# Mutating a nanobody against a carboxymuconolactone decarboxylase-like protein

The target is a carboxymuconolactone decarboxylase-like domain-containing protein: MEKKIVQTAGRDMLGKFAPEFAHFNDDVLFGENWNNEDIDVKTRCMITVTAIMAQGLVGDALKHHIMNAKNHGVTQKEIAALITHVAFYAGWPKAWAVFNLAKEVYGEGGEDK

The starting nanobody is: QLQLVESGGGLVQAGGSMRLSCAASGTIRLYWMGWHRQAPGKQRELVARIDDDGTIYDDSVKGRFTISRDNTKNTVYLQMNSLKVEDTAVYYCAASPGKFSYYGNSRYYWGQGTQVTVSS

In silico complex, binder last:
């Protein structure tokens, strides 16, 4: 079984400015939803990357979720297939930008790490 | 699967010093790193954080604690000087993808924690 996720980013960064959002981020989004086992964490990572790509948020947040996916066993072949599949539904030009982020995370040499 | 292992904790007298180390199982270059602590009955709270752009400290430890990192060894350190009884806590090494990114929906990775006990 995977170790339960503990998150503090909400209170670390927004605890004074937006305490309710910080609580929802740390205790509900991560503490409850990401710890829900009806979808395993690898699948949840892939869903999250898909959703962010589809929104067009092609930047640091997406890169961080690609890193999280790799850390939970999403291979280079799997992330490439994901980006390609989503491109057909969310836009081909987005896929080019997202592949640049994926190459930064997985390496350009085709290594499956 | 990024694994973090803390070491260096223990018992120390008030006014003393201690250095904590956190060894990572992989490259930390793309991560920001930090130390958090959790005293009994309290929430786990940020002590210090570091990335390529700099460091940030909680007000309670400024001037006494120093965070540093060695990217070639994938190791983060916390030098704790002028220790006080209220610094007693379990200290956790933390990592999250990116610099001090505001996109807080990226999960943190944690070590198992190391106990620091400061006696008067």
């Amino acid at each position: 079984m995977e170790k339960k996720i503990v998150q503090t980013a909400g209170r670390d960064m927004l605890g004074k400015f937006a305490p309710e959002f910080a609580h929802f981020n740390d205790d509900v989004l991560f503490g409850e939803n990401w710890n829900n086992e009806d979808i395993d964490v690898k699948t949840r990572c892939m869903i999250t990357v898909t959703a962010i790509m589809a929104q067009g948020l092609v930047g640091d947040a997406l890169k961080h979720h690609i890193m999280n996916a790799k850390n939970h066993g999403v291979t280079q072949k799997e992330i490439a297939a994901l980006i390609t599949h989503v491109a057909f539904y969310a836009g081909w030009p987005k896929a080019w930008a997202v592949f640049n982020l994926a190459k930064e995370v997985y390496g350009e040499g085709g290594e499956d790490k | 699967q990024l694994q973090l292992v803390e070491s260096g904790g223990g018992l120390v007298q008030a006014g003393g010093s201690m250095r904590l180390s956190c060894a990572a199982s992989g490259t930390i270059r793309l991560y920001w790193m930090g130390w958090h602590r959790q005293a009994p009955g309290k929430q786990r709270e940020l002590v210090a954080r570091i990335d390529d752009d700099g460091t940030i400290y909680d007000d309670s430890v400024k001037g006494r604690f120093t965070i540093s990192r060695d990217n070639t060894k994938n190791t983060v350190y916390l030098q704790m000087n002028s220790l006080k009884v209220e610094d007693t806590a379990v200290y956790y090494c933390a990592a999250s993808p990116g610099k001090f990114s505001y996109y807080g929906n990226s999960r943190y990775y944690w070590g198992q924690g190391t106990q620091v006990t400061v006696s008067s």

The site on the target combines an N-terminal loop, including I5 to T8, with helical residues such as A9, D12, F30 and several between D60 and H72. Numbering is sequential along each chain and follows no antibody scheme. None of these binders has been made or assayed, so all structures and outcomes are predictions. Each variant is built on the working design, the best so far, and compared with it.

## G104A

Problem: What does an extra methyl group do here in CDR3?

Solution: G104A is predicted to be tolerated. Like glycine, alanine only grazes the target near Q7 and A9. The working design stays unchanged.

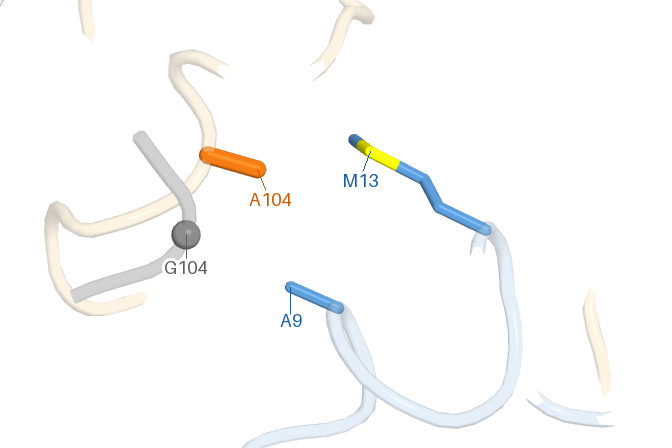
G104A near target A9 and M13, with the old side chain gray, the new one orange and target residues blue. Dashes in these pictures mark polar contacts in a single prediction; only those that persist from model to model count as bonds in the text.

## P97N

Problem: Can asparagine replace this CDR3 proline?

Solution: P97N is predicted to be damaging. Proline rests against target H64 and M67, whereas the variant has no reliable pose. The ring may supply both packing and loop rigidity.

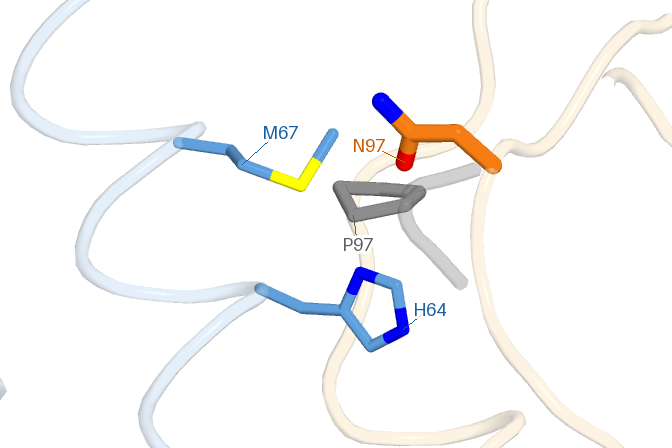
P97N beside target H64 and M67.

## Y103N and Y109S

Problem: What if two CDR3 tyrosines become small polar residues?

Solution: For Y103N with Y109S, the predicted effect is negative. Y103 lies against target D60 and A61, and Y109 hydrogen-bonds to target N68 and N71. The variant cannot be placed confidently, and this pair alone cannot apportion blame.

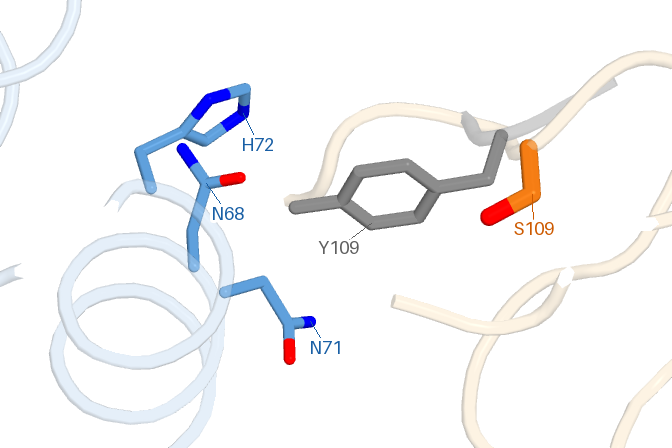
Y109S beside target N68, N71 and H72.

## L30Q and W32I

Problem: How does CDR1 respond to glutamine and isoleucine?

Solution: Together, L30Q and W32I are predicted to be damaging. L30 meets target M67, while W32 has no consistent partner. The new pose is uncertain; losing a nonpolar contact could matter, but so could altered loop support.

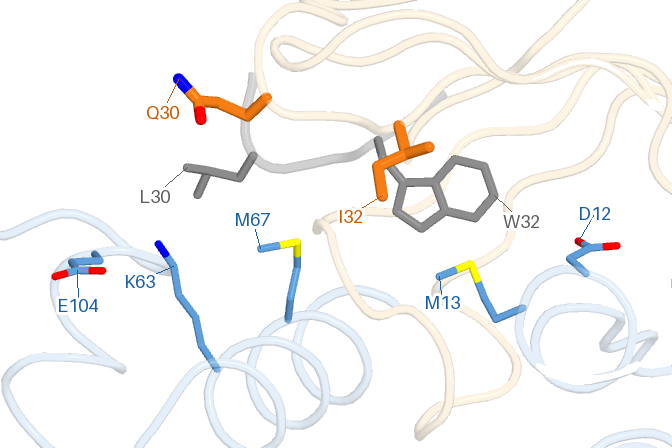
L30Q and W32I with target D12, M13, K63, M67 and E104.

## Y109T

Problem: Can threonine's hydroxyl stand in for tyrosine's?

Solution: Y109T has a negative predicted effect. No dependable pose emerges. Threonine probably cannot reproduce tyrosine's reach to target N68 and N71, or its packing against the latter.

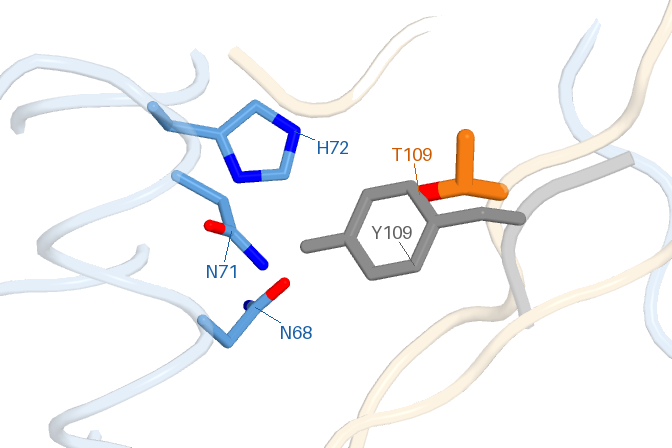
Y109T beside target N68, N71 and H72.

## Y108R

Problem: Does arginine suit a position near an acidic target residue?

Solution: Y108R is predicted to be damaging. Tyrosine covers target Q7 and A9 and hydrogen-bonds to D12. Arginine could in principle pair with that aspartate, but the model finds no convincing arrangement.

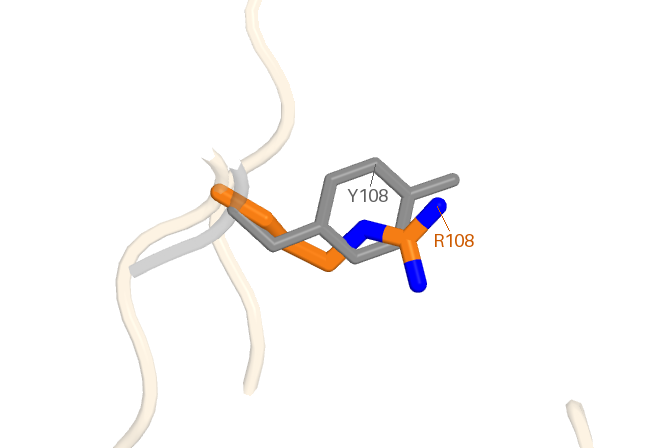
Y108R, with the old binder overlaid on the new pose and no target residue near enough to draw.

## N105P

Problem: What does proline do in the middle of CDR3?

Solution: The predicted effect of N105P is negative. The asparagine's backbone hydrogen-bonds to target H65, while the variant's placement is unresolved. Proline lacks an amide hydrogen and restricts the backbone, either of which could disturb this segment.

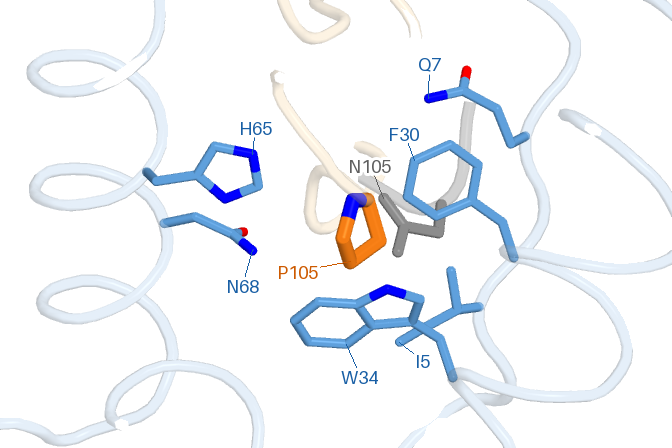
N105P near target Q7, F30, H65 and N68, with the old binder overlaid on the new pose.

## G98L

Problem: Is leucine useful where glycine offers no side chain?

Solution: G98L is predicted to be damaging. Glycine just brushes target H64, and leucine yields no trustworthy pose. The loop may need glycine's small size or flexibility.

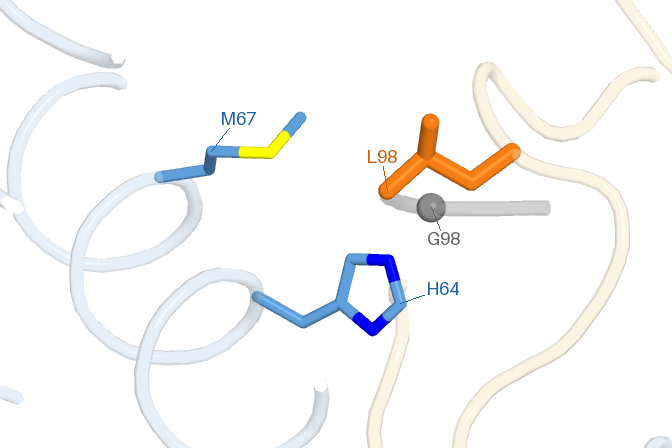
G98L beside target H64 and M67.

## S101G

Problem: What happens when this CDR3 serine loses its side chain?

Solution: The predicted effect of S101G is neutral. Both residues merely skim target M13, suggesting that the hydroxyl contributes little. The mutation is not kept.

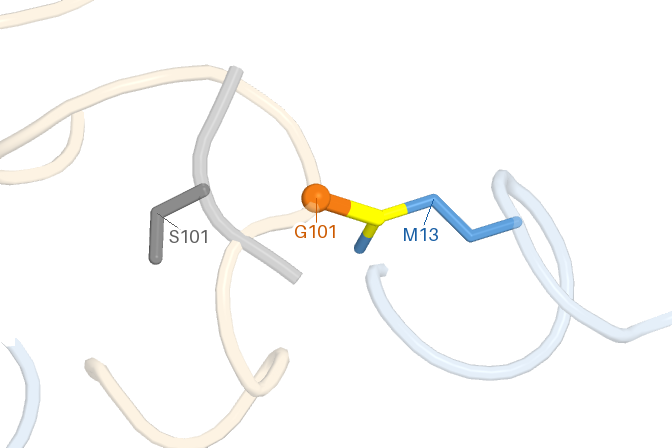
S101G near target M13, with the old binder overlaid on the new pose.

## Y109R

Problem: Can a long hydrogen-bond donor serve at position 109?

Solution: Y109R is predicted to be damaging. Tyrosine's bonds to target N68 and N71 give way to an uncertain pose. Taken with threonine, this suggests that the aromatic shape matters alongside hydrogen bonding.

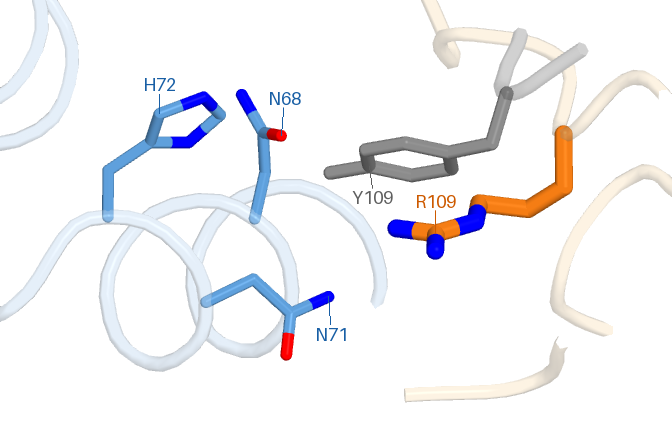
Y109R beside target N68, N71 and H72.

## G98H and Y108S

Problem: What if CDR3 gains one ring and gives up another?

Solution: G98H with Y108S has a negative predicted effect. The pair enlarges the glycine near target H64 and removes the tyrosine covering target Q7 and A9. No reliable pose results, and either mutation could be responsible.

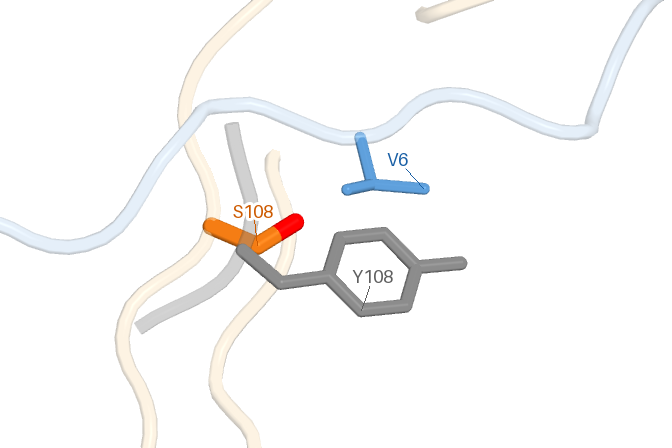
Y108S near target V6, with the old binder overlaid on the new pose.

## G104N

Problem: How does an amide fare at position 104?

Solution: G104N is predicted to be tolerated. Where glycine makes only glancing contact, asparagine packs and hydrogen-bonds with target H64. Binder N105 gains a bond to target N25, but binder Y103 loses its packing against target A61. The starting sequence remains the working design.

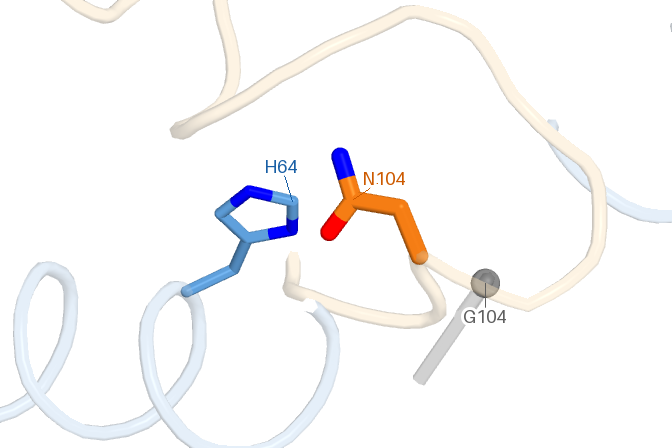
G104N beside target H64, with the old binder overlaid on the new pose.

## R107L

Problem: What follows from trading a CDR3 charge for a nonpolar side chain?

Solution: R107L is predicted to be advantageous and enters the working design. Arginine contacts target I5, F30, N68 and H72, hydrogen-bonding to the last. Leucine keeps the F30 and N68 packing and adds a backbone hydrogen bond to N68. This partly hydrophobic patch may prefer an uncharged occupant.

The pose also shifts. Binder Q43, L46 and Y102 gain contacts with target D27, D12 and H64, respectively, while binder Q1, Y31 and P97 lose some packing.

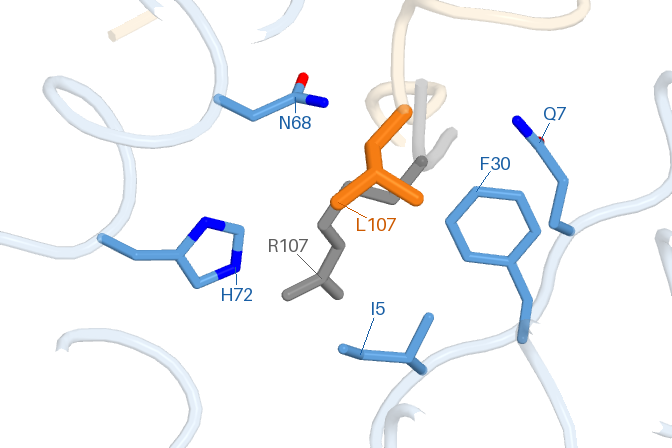
R107L among target I5, Q7, F30, N68 and H72.

## G104W

Problem: How does a large aromatic fare at position 104?

Solution: For G104W, the predicted effect is negative. Tryptophan, like glycine, hardly engages target A9 and F30, and neighboring binder N105 loses its hydrogen bond to target H65. Since alanine and asparagine are tolerated in the earlier background, excess bulk may be the cause.

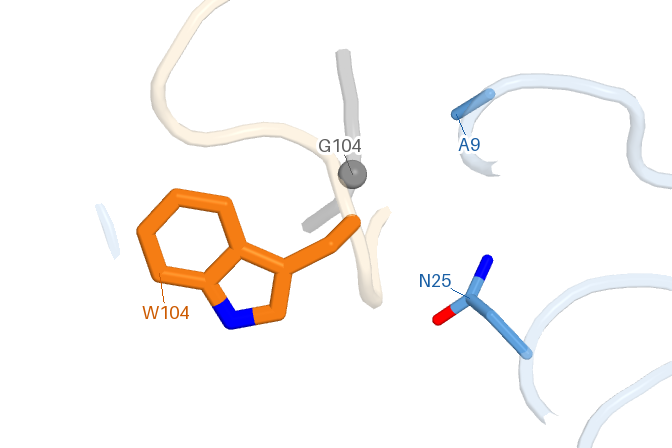
G104W near target A9 and N25.

## F100P

Problem: Can proline take over from a CDR3 phenylalanine?

Solution: F100P has a positive predicted effect and is carried forward. Both residues sit against target M13, but the pose moves. Binder Q1 and L2 engage target N71, and binder Y31 returns to target M67, while binder Q43 and R44 lose hydrogen bonds. Proline may help by shaping the loop.

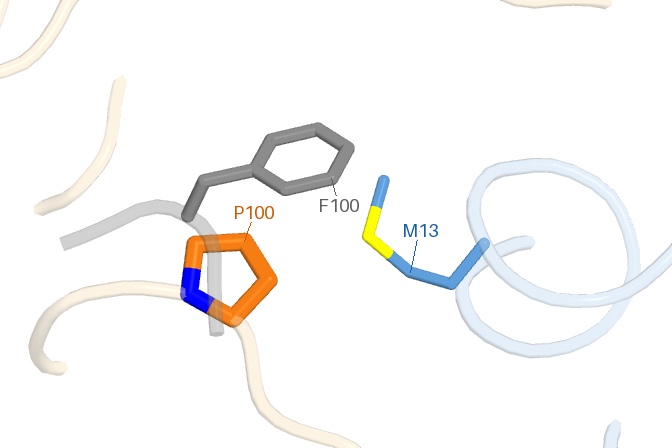
F100P beside target M13.

## Y102E and Y103G

Problem: What if adjacent tyrosines become glutamate and glycine?

Solution: Y102E with Y103G is predicted to be advantageous, and both join the working design. Y102 only brushes target M13, whereas E102 lies against target D60 despite their like charges. Position 103 skims target A61 before and after. These contacts do not explain the gain, and neither mutation can take sole credit.

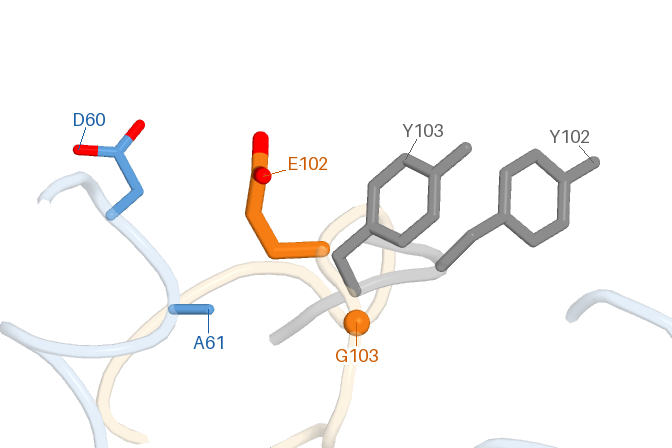
Y102E and Y103G near target D60 and A61, with the old binder overlaid on the new pose.

## Y108L

Problem: Does leucine suit position 108?

Solution: Y108L is predicted to be severely damaging. Tyrosine spans target Q7 and A9, while leucine retains only Q7. Binder R44 regains a backbone bond to target R11, without compensating. As with arginine here, the missing flat ring is a plausible cause.

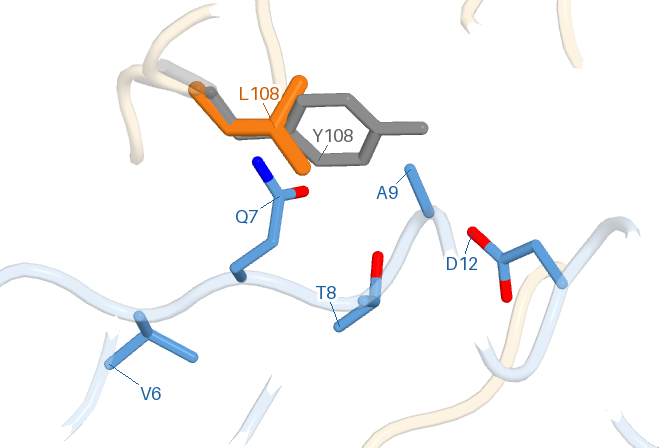
Y108L beside target V6, Q7, T8, A9 and D12.

## N105F

Problem: What does phenylalanine do at a position next to target F30?

Solution: The predicted effect of N105F is strongly negative. Asparagine hydrogen-bonds to target Q7 and N25, nestles against A9 and F30, and bonds through its backbone to H65. Phenylalanine instead meets target A61 and H64, with a backbone bond to N68. Binder L30 and Y31 also lose their packing against target M67. A compact polar residue seems to hold this network together.

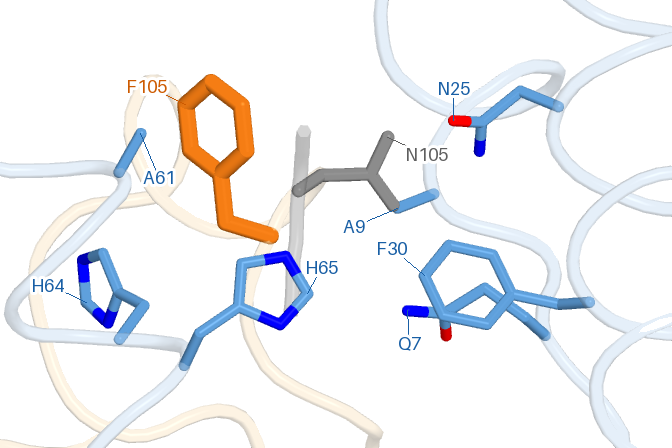
N105F among target Q7, A9, N25, F30, A61, H64 and H65.

## The design with F100P, Y102E, Y103G and R107L

The best design overall is: QLQLVESGGGLVQAGGSMRLSCAASGTIRLYWMGWHRQAPGKQRELVARIDDDGTIYDDSVKGRFTISRDNTKNTVYLQMNSLKVEDTAVYYCAASPGKPSEGGNSLYYWGQGTQVTVSS

Its predicted effect relative to the start is strongly positive, although confidence in the modelled interface is moderate.

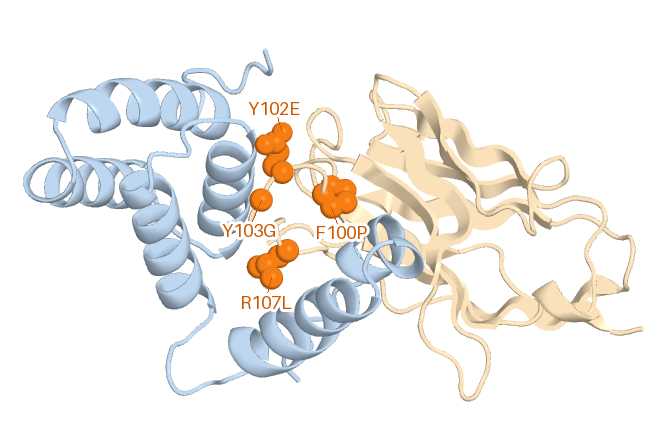
The final complex, with the target pale blue, the binder pale orange and mutated side chains as orange spheres.

## What this target wants

The predictions favor an interface centered on binder positions 105 to 109. They prefer a small amide at 105 for target Q7 and N25, and leucine over arginine at 107 for target I5, F30 and W34. Tyrosine is favored at 108, across target Q7 and A9, and at 109, bonding to target N68, N71 and H72.

Around this core, binder L30, Y31 and P97 cover target M67, while framework H36 and W110 hold the target's N-terminal stretch. CDR3 fares best with prolines at 97 and 100, glycine at 98, and E102 paired with G103.

The predictions argue against bulk at 98, tryptophan at 104, proline or phenylalanine at 105, and giving up the aromatic ring at 108 or 109.